Side chains at the interface of a nanobody and an E2 ubiquitin-conjugating enzyme

The nanobody covered a surface of its target, an E2 ubiquitin-conjugating enzyme, that spanned helices, strands and loops. The strands offered a nonpolar patch, a loop carried several acidic side chains, and a helix near the C-terminus presented a tryptophan among charged neighbors.

Target sequence: LQSPARFHSWLQEDPPAGVSGAPSENNIMVWNAVIFGPEGTPFEDGTFKLIVEFTEEYPNKPPTVRFVSKMFHPNVYADGSICLDILQNRWSPTYDVSSILTSIQSLLDEPNPNSPANSQAAQLYQENKREYEKRVSAIVEQSWRDS

Starting nanobody sequence: QVQLVESGGGLVQAGGSLRLSCAASGRGADIRRMGWYRQAPGKQRELVAAINHRGKAVYGDFVKGRFTISRGNAKNTVYLQMNSLSVEDTAVYYCAARFRSGGGYVIFVESLGFYWGQGTQVTVSS

Co-folded model of the target and the binder:
């Protein structure tokens, strides 16, 4: 069993910009994580909390990852779960928590139109970018309240 | 290491004004957001105001236009102008800052993206 401790060591030496995570105090298999909205995007300065839950089958199977922060994004379901292929049928045991969080951060600015998890967000993203960005700005501001 | 130093708290009569200041040291050039939270006895900590590096500000609903947050020219200082204060504004006011990189060791509460000052007491008398 390759433990999440690998992510902890990576954070010590070469942390990626804009993501952070650590095991919960009472369960090393459950991590609290934060993704900051990418600079120059509608999500900029958003502070979005996530939970990453590992099982004994990690790294052979992906952890479950969901947003705890309120989110408005084409590929994020209302319950915070994420429609992202590397967390599902495109998982690889070589992916670690760092690569997972950075992939989700990238998804914020590069929605996948073929995997709509939030139809309203997907429609606005394609047909009314101004209203989409207003809705995204609101959840960015909400993320500051949840901090 | 980052230090946040608050100033400007104190005792003021209802209807009066106070101006809070907070200066960050250490990694000041990478600050992406600064703000103020407050906590009264027996209540949860709540957002008062926050401002990002581009000058966008967000306020708590209870502020109702009475407070204004601003950043200094050096971008490592934030001010909170508080007008029309009432007894309900009595609390400890905490400066908080979010830096561009959260990297390094994550300590459960403090290292998930925020640094906090020690707080400054604001007391509004009737």
């Amino acid at each position: 069993l390759q433990s999440p401790a690998r992510f902890h060591s990576w954070l010590q030496e070469d942390p990626p910009a804009g993501v952070s995570g650590a095991p919960s105090e009472n369960n090393i298999m459950v991590w609290n994580a934060v993704i900051f909205g990418p600079e120059g995007t509608p999500f900029e300065d958003g502070t979005f909390k996530l939970i990453v839950e590992f099982t004994e089958e990690y790294p052979n199977k992906p952890p479950t990852v969901r947003f705890v922060s309120k989110m408005f994004h084409p590929n994020v379901y209302a319950d915070g779960s994420i429609c992202l292929d590397i967390l599902q049928n495109r998982w690889s045991p070589t992916y670690d928590v760092s690569s997972i969080l950075t992939s989700i951060q990238s998804l914020l600015d590069e929605p996948n139109p073929n995997s709509p998890a939030n139809s309203q967000a997907a429609q606005l993203y394609q047909e009314n970018k101004r209203e989409y960005e207003k809705r995204v700005s609101a959840i960015v501001e909400q993320s500051w309240r949840d901090s | 290491q980052v230090q946040l130093v608050e100033s400007g708290g104190g005792l003021v009569q209802a209807g009066g004004s106070l101006r809070l200041s907070c200066a960050a040291s250490g990694r000041g050039a990478d600050i992406r957001r600064m703000g103020w939270y407050r906590q009264a006895p027996g209540k949860q900590r709540e957002l008062v105001a926050a401002i990002n590096h581009r000058g966008k500000a967000v306020y708590g609903d209870f502020v109702k236009g009475r407070f204004t947050i601003s950043r200094g020219n050096a971008k490592n200082t934030v001010y909170l102008q508080m007008n029309s204060l009432s007894v309900e504004d009595t609390a400890v006011y905490y400066c908080a800052a979010r830096f561009r990189s959260g990297g390094g060791y994550v300590i459960f509460v403090e290292s998930l993206g925020f640094y906090w000052g020690q707080g400054t007491q604001v007391t509004v008398s009737s």

All structures and binding outcomes described here were computed, and none was measured. Residues are numbered sequentially along each chain. Each mutant was made from the best design so far, called the parent, and compared with it. Mutations always refer to the binder, whose three variable loops are CDR1, CDR2 and CDR3.

The first mutant combined p.Lys56Val in CDR2 with p.Phe108Ile in CDR3, and its predicted binding was worse than the parent's. Lys56 had formed a salt bridge with target Glu141 and a hydrogen bond to target Ser137, whereas Phe108 only grazed target Pro23. Valine can make neither polar bond, a plausible cost, but the mutant had no reliable pose and the two mutations were not separated.

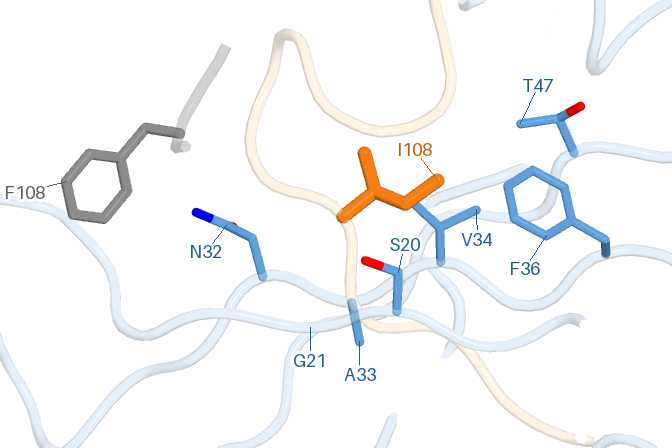
The p.Phe108Ile site, with the mutant laid onto the parent's pose, the old side chain gray, the new one orange, and target residues including Asn32, Val34 and Phe36 blue. The close-ups each come from a single predicted structure, whose polar contacts are dashed; the discussion ignores those that don't recur across predictions.

When p.Arg33Lys in CDR1 and p.Gly104Asn in CDR3 were made together, predicted binding went down. Arg33 had hydrogen-bonded to target Thr47 and the backbone of target Asp45 while resting against target Trp144; Gly104 had just brushed target Pro15. The new contacts were uncertain. Lysine keeps the charge but lacks the flat guanidinium group that may have let arginine serve all three partners.

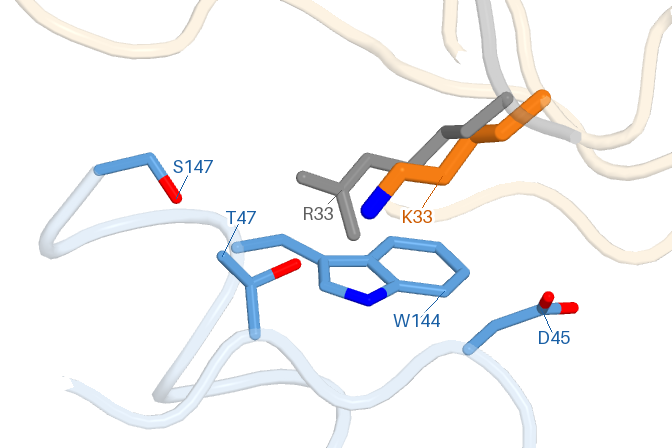
The p.Arg33Lys site with target Asp45, Thr47, Trp144 and Ser147.

Paired instead with p.Phe108Leu, p.Arg33Lys was predicted to be detrimental to binding. Again no dependable pose emerged. Phe108 had made little contact, so suspicion fell on the shared loss of arginine, although lysine was never tested alone.

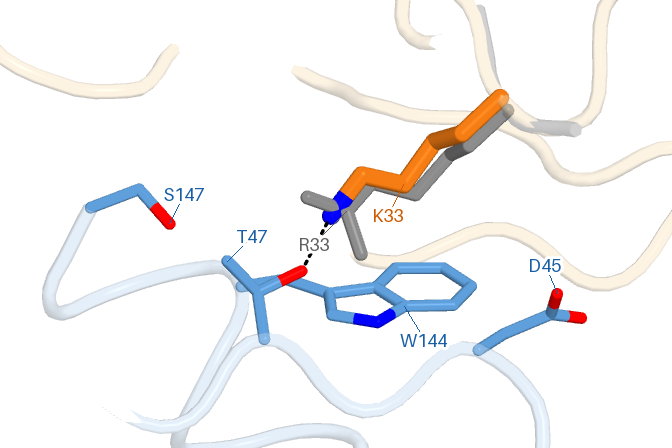
Target Asp45, Thr47, Trp144 and Ser147 around p.Arg33Lys.

The p.Val106Tyr mutant, altered in CDR3, had a higher predicted affinity than the parent and took its place. Valine had lightly touched target Leu11, Ser20 and Gly21. Tyrosine found no lasting partner, and binder Tyr105 lost its packing against target Gln12, so the contacts did not explain the gain.

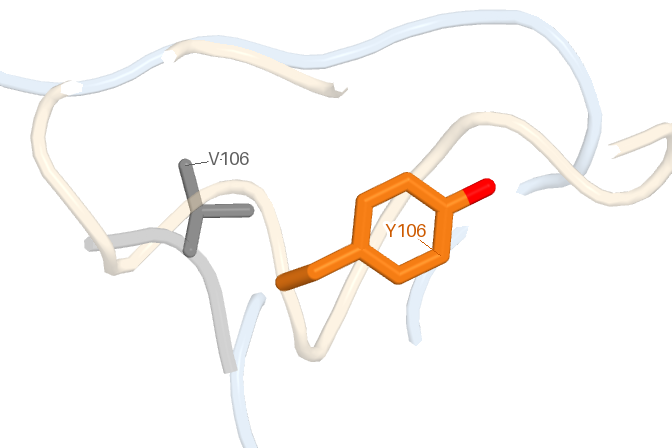
The p.Val106Tyr site, with the old binder laid onto the new pose and no target residue near enough to draw.

Introducing p.Arg33Val together with p.Asn52His in CDR2 lowered the computed affinity. Asn52 had hydrogen-bonded to target Asp45 and leaned on target Trp144, both also partners of Arg33. Valine has no side-chain hydrogen-bond donor, and histidine is bulkier than asparagine, so either could have disturbed this cluster. The mutant could not be placed with confidence.

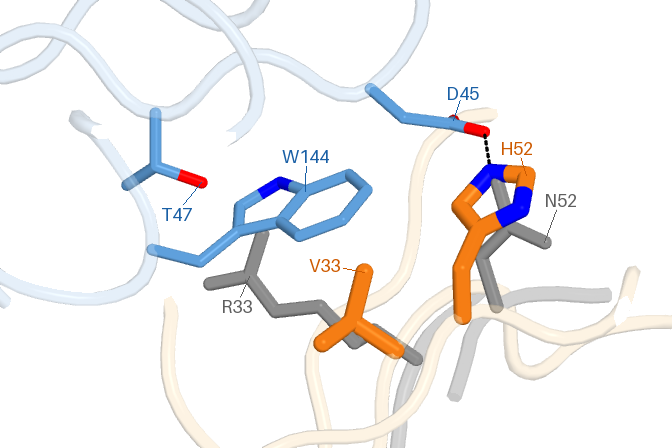
The p.Asn52His and p.Arg33Val sites with target Asp45, Thr47 and Trp144.

Against the parent, p.Arg33Tyr combined with p.Arg98Phe in CDR3 lost heavily on predicted binding. Arg98 had lain against target Phe36, which might welcome another ring, while tyrosine would probably struggle to reproduce the hydrogen bonds of Arg33. No trustworthy pose was available, and this pair alone could not assign the blame.

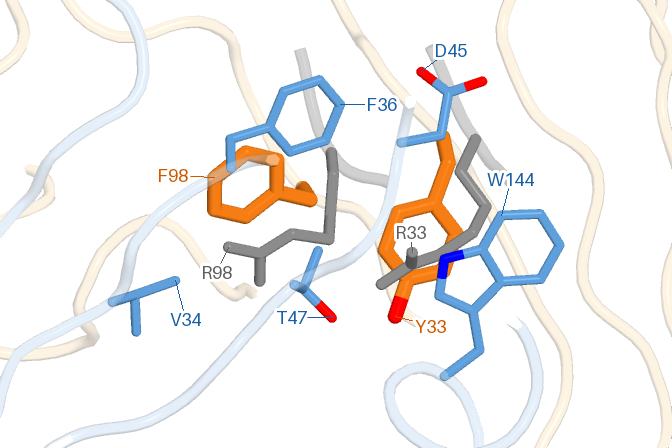
The p.Arg33Tyr and p.Arg98Phe sites with target Val34, Phe36, Asp45, Thr47 and Trp144.

For p.Lys56Arg with p.Arg98Leu, predicted binding was better than the parent's, and both were carried forward. Arg56 kept lysine's bonds to target Ser137 and Glu141, and the nonpolar Leu98 kept the packing against target Phe36. Binder Ser101 gained a hydrogen bond to the target's Val19 backbone and binder Leu112 settled against target Ser20 and Gly21, while binder Asp61 lost a salt bridge to target Arg145. Neither mutation could be credited alone.

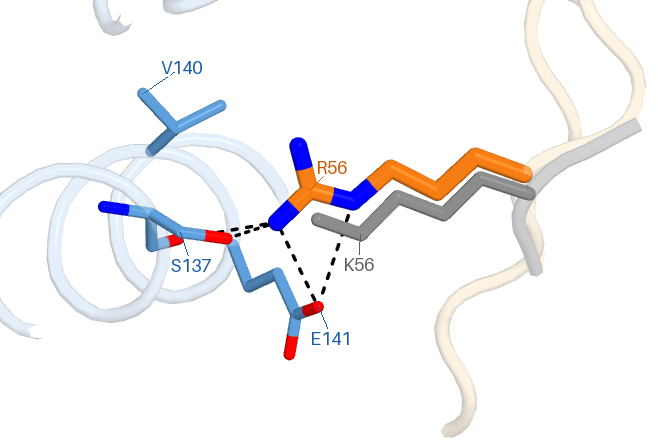
The p.Lys56Arg site with target Ser137, Val140 and Glu141.

When p.Arg33Tyr was made by itself, predicted binding fell steeply. In this parent, Arg33 had hydrogen-bonded to target Thr47 and packed against target Trp144; with tyrosine, the binder's placement became uncertain. A ring was apparently no substitute for the guanidinium group.

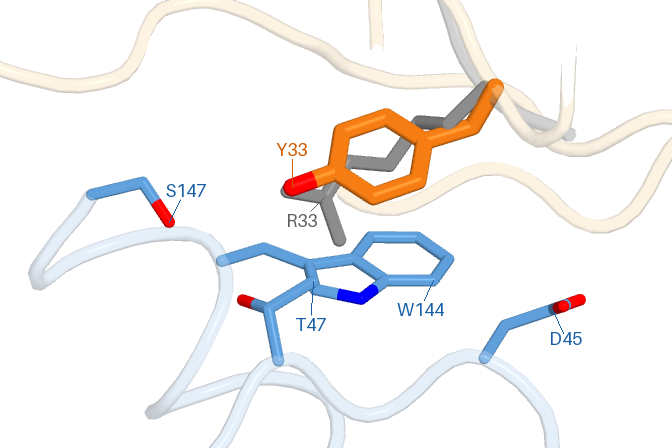
The p.Arg33Tyr site with target Asp45, Thr47, Trp144 and Ser147.

Applied together, p.Tyr59Glu in CDR2 and p.Ser101Phe in CDR3 were predicted to be about neutral for binding, and the parent stayed. Position 59 bonded to target Arg145 through its own backbone, which glutamate preserved. Position 101 gave up hydrogen bonds to the target's Gly18 and Val19 backbone for broader packing on target Val19, Ser20, Val34 and Phe36, perhaps an even trade.

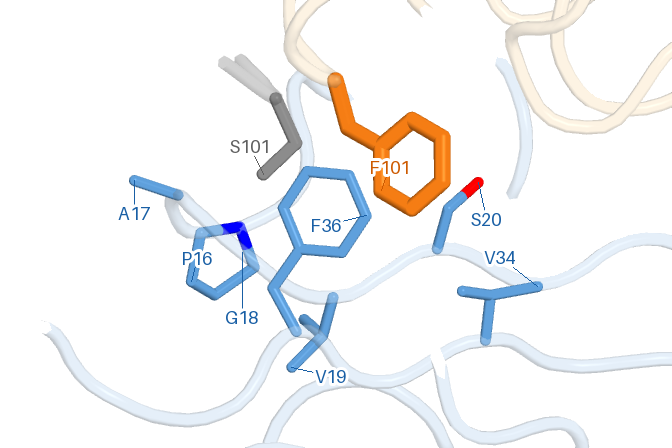
The p.Ser101Phe site with target Gly18, Val19, Ser20, Val34 and Phe36.

The p.Leu98Gln mutant had a far lower modelled affinity than the parent. Leucine had rested on target Phe36, and the mutant gave no clear pose. The ring probably favored a hydrocarbon neighbor, which leucine or the long stem of the earlier arginine could supply better than glutamine's short stem and polar amide.

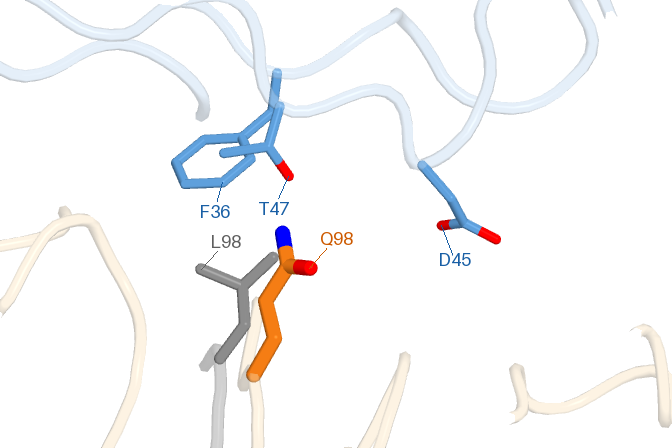
The p.Leu98Gln site with target Phe36, Asp45 and Thr47.

Introducing p.Ala50Gly in CDR2 and p.Leu112Thr in CDR3 left predicted affinity about the same, and neither was kept. Packing by position 50 on target Trp144, and by position 112 on the target's strands, dwindled to glancing contact. The pose shifted, and binder framework residues may have compensated: Leu47 reached target Trp144, and Asp61 paired with target Arg145.

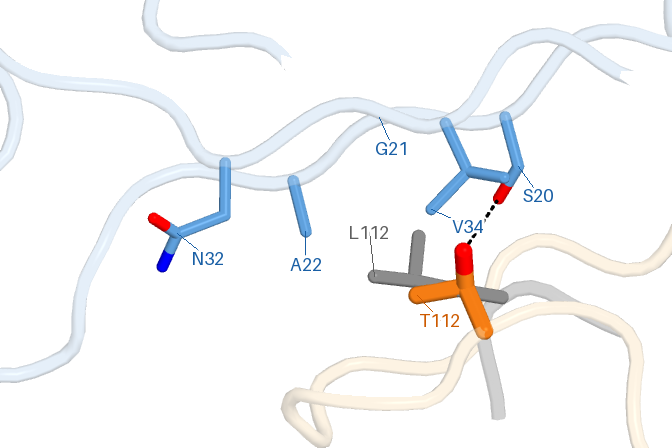
The p.Leu112Thr site with target Ser20, Gly21, Ala22, Asn32 and Val34.

Against the parent, p.Val58Lys in CDR2 lost by a wide margin on predicted binding. Valine had nestled against target Glu141 and Trp144. Lysine might have paired with that glutamate, but no convincing pose formed, suggesting that the spot needed compact nonpolar packing.

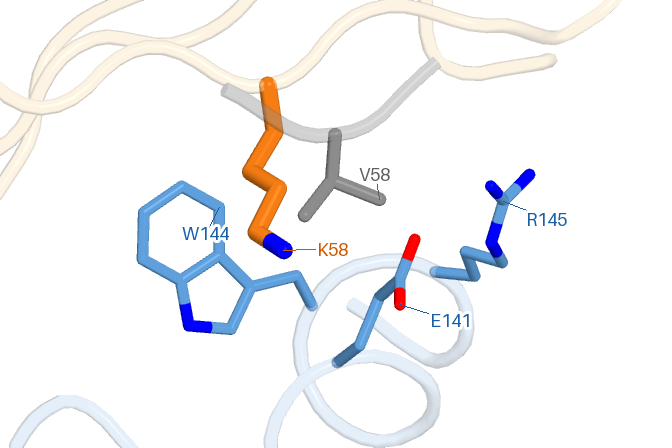
The p.Val58Lys site with target Glu141, Trp144 and Arg145.

For p.Ala50Leu, predicted binding was roughly equal to the parent's, and the parent was retained. Despite its size, leucine touched target Trp144 less than alanine had. The pose shifted, and binder Tyr37 lost its hold on target Trp144 and Ser147 while binder Arg33 gained a salt bridge to target Asp45, possibly offsetting the loss.

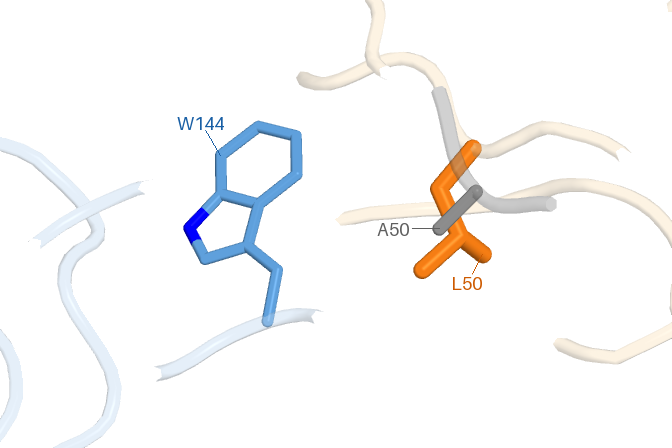
The p.Ala50Leu site with target Trp144.

When p.Ala50Ile was made with p.Val109Ile in CDR3, predicted binding stayed about level, and neither was adopted. Ile50 still packed against target Trp144, while position 109 moved from target Leu11 to target Ala22, Asn32, Ala33 and Val34. That new packing may have balanced the hydrogen bonds that binder Tyr37 and Ser101 lost as the pose shifted.

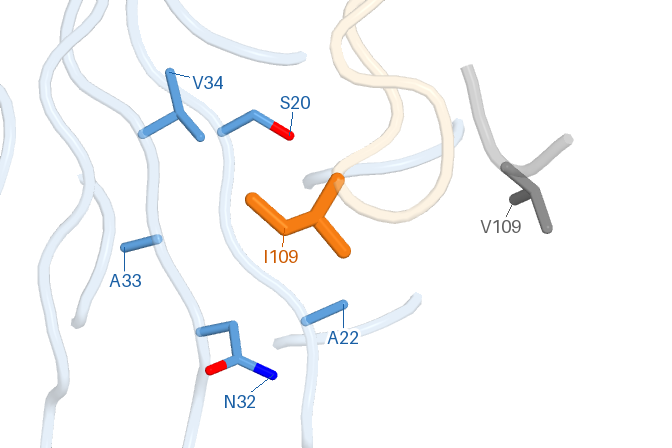
The p.Val109Ile site with target Ala22, Asn32, Ala33 and Val34, the old binder laid onto the new pose.

Applied together, p.Ala57Ile in CDR2 and p.Tyr105Ser in CDR3 were predicted to be strongly beneficial for binding, and this mutant became the parent. Position 57 had no persistent target contact before or after, and Ser105 only skimmed target Gln12, where tyrosine had packed. Binder Arg54 and Arg56, however, gained salt bridges to target Asp45 as binder Arg32 lost one, and Arg54 packed against target Glu44. The benefit may have come indirectly, from better seating of CDR2 on the acidic loop, though neither mutation was isolated.

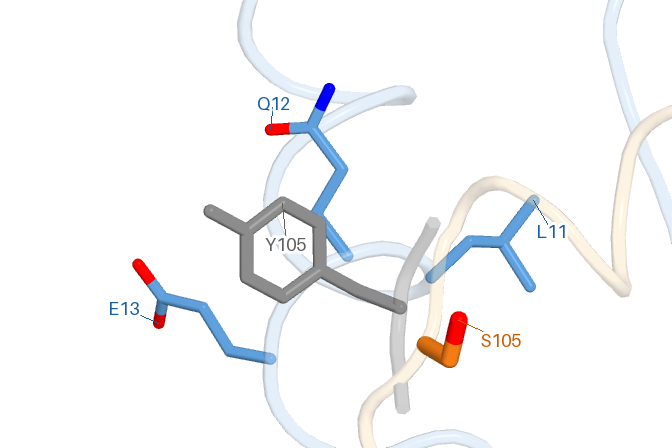
The p.Tyr105Ser site with target Leu11, Gln12 and Glu13.

The p.Arg33Gln mutant had a lower expected affinity than its parent. Glutamine still lay against target Trp144 but lost the hydrogen bonds to target Thr47 and the backbone of target Asp45, suggesting that packing alone was insufficient here.

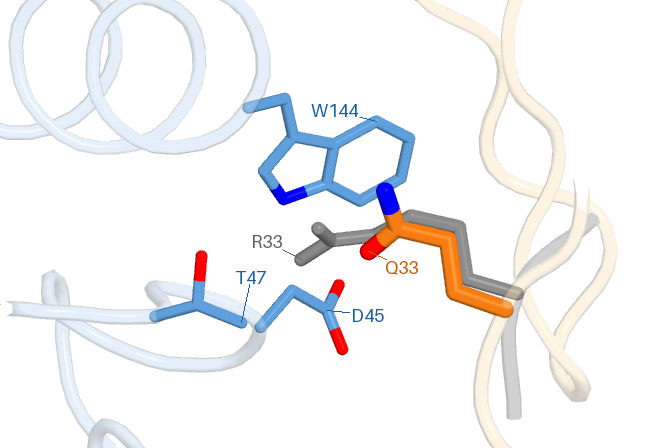
The p.Arg33Gln site with target Asp45, Thr47 and Trp144.

Introducing p.Asn52Ser lowered the predicted affinity. Serine kept the contact with target Trp144 but lost the hydrogen bond to target Asp45, and binder Arg54 and Arg56 lost their salt bridges to that aspartate. The asparagine amide probably helped organize this network.

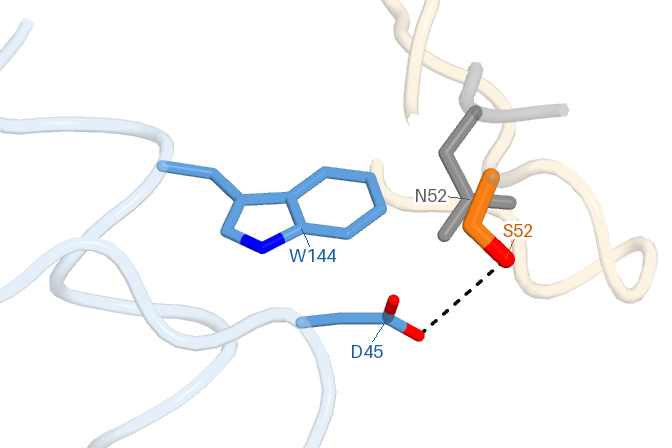
The p.Asn52Ser site with target Asp45 and Trp144.

Against the parent, p.Val109Ile alone roughly tied on predicted binding and was not kept. Valine had only grazed target Ser20, Gly21 and Ala22, and isoleucine made no consistent contact, so little seemed at stake.

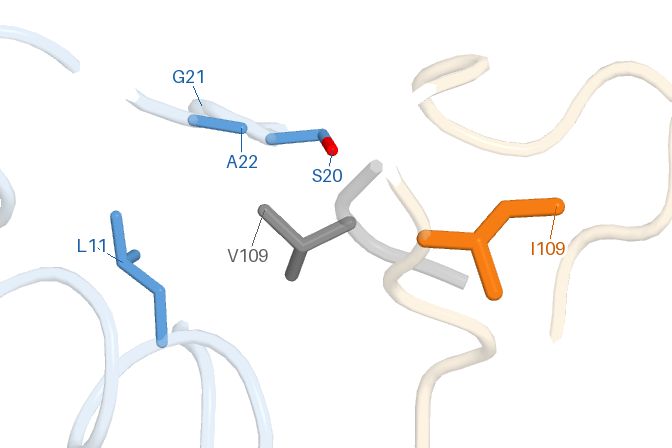
The p.Val109Ile site with target Leu11, Ser20, Gly21 and Ala22.

The best design carried p.Lys56Arg, p.Ala57Ile, p.Arg98Leu, p.Tyr105Ser and p.Val106Tyr. It had a confidently modelled interface and was predicted to bind far better than the starting nanobody.

Final nanobody sequence: QVQLVESGGGLVQAGGSLRLSCAASGRGADIRRMGWYRQAPGKQRELVAAINHRGRIVYGDFVKGRFTISRGNAKNTVYLQMNSLSVEDTAVYYCAALFRSGGGSYIFVESLGFYWGQGTQVTVSS

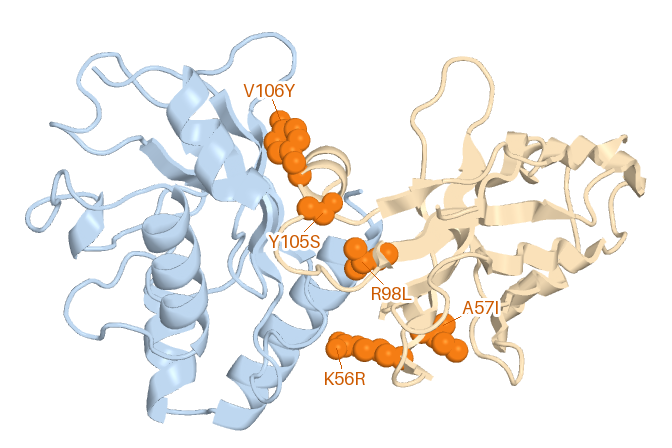
The whole final complex, with the target pale blue, the binder pale orange, and side chains that differ from the start as orange spheres.

The predictions favored a binder that surrounded target Trp144 while bonding to the acidic loop. On the binder, that meant arginine at 33, asparagine at 52, a compact nonpolar residue at 58, and arginines at 54 and 56 facing the target's carboxylates. Leucine at 98 suited target Phe36, and binder Tyr37, Leu47 and Asp61 added framework contacts near the target's C-terminus. Tyrosine at 106 and the pairing of Ile57 with Ser105 were favored despite little direct contact, while positions 50, 59, 101, 109 and 112 tolerated the changes tried. The predictions argued against replacing Arg33, shortening Asn52, placing lysine at 58 or glutamine at 98, and, less certainly, removing the positive charge at 56.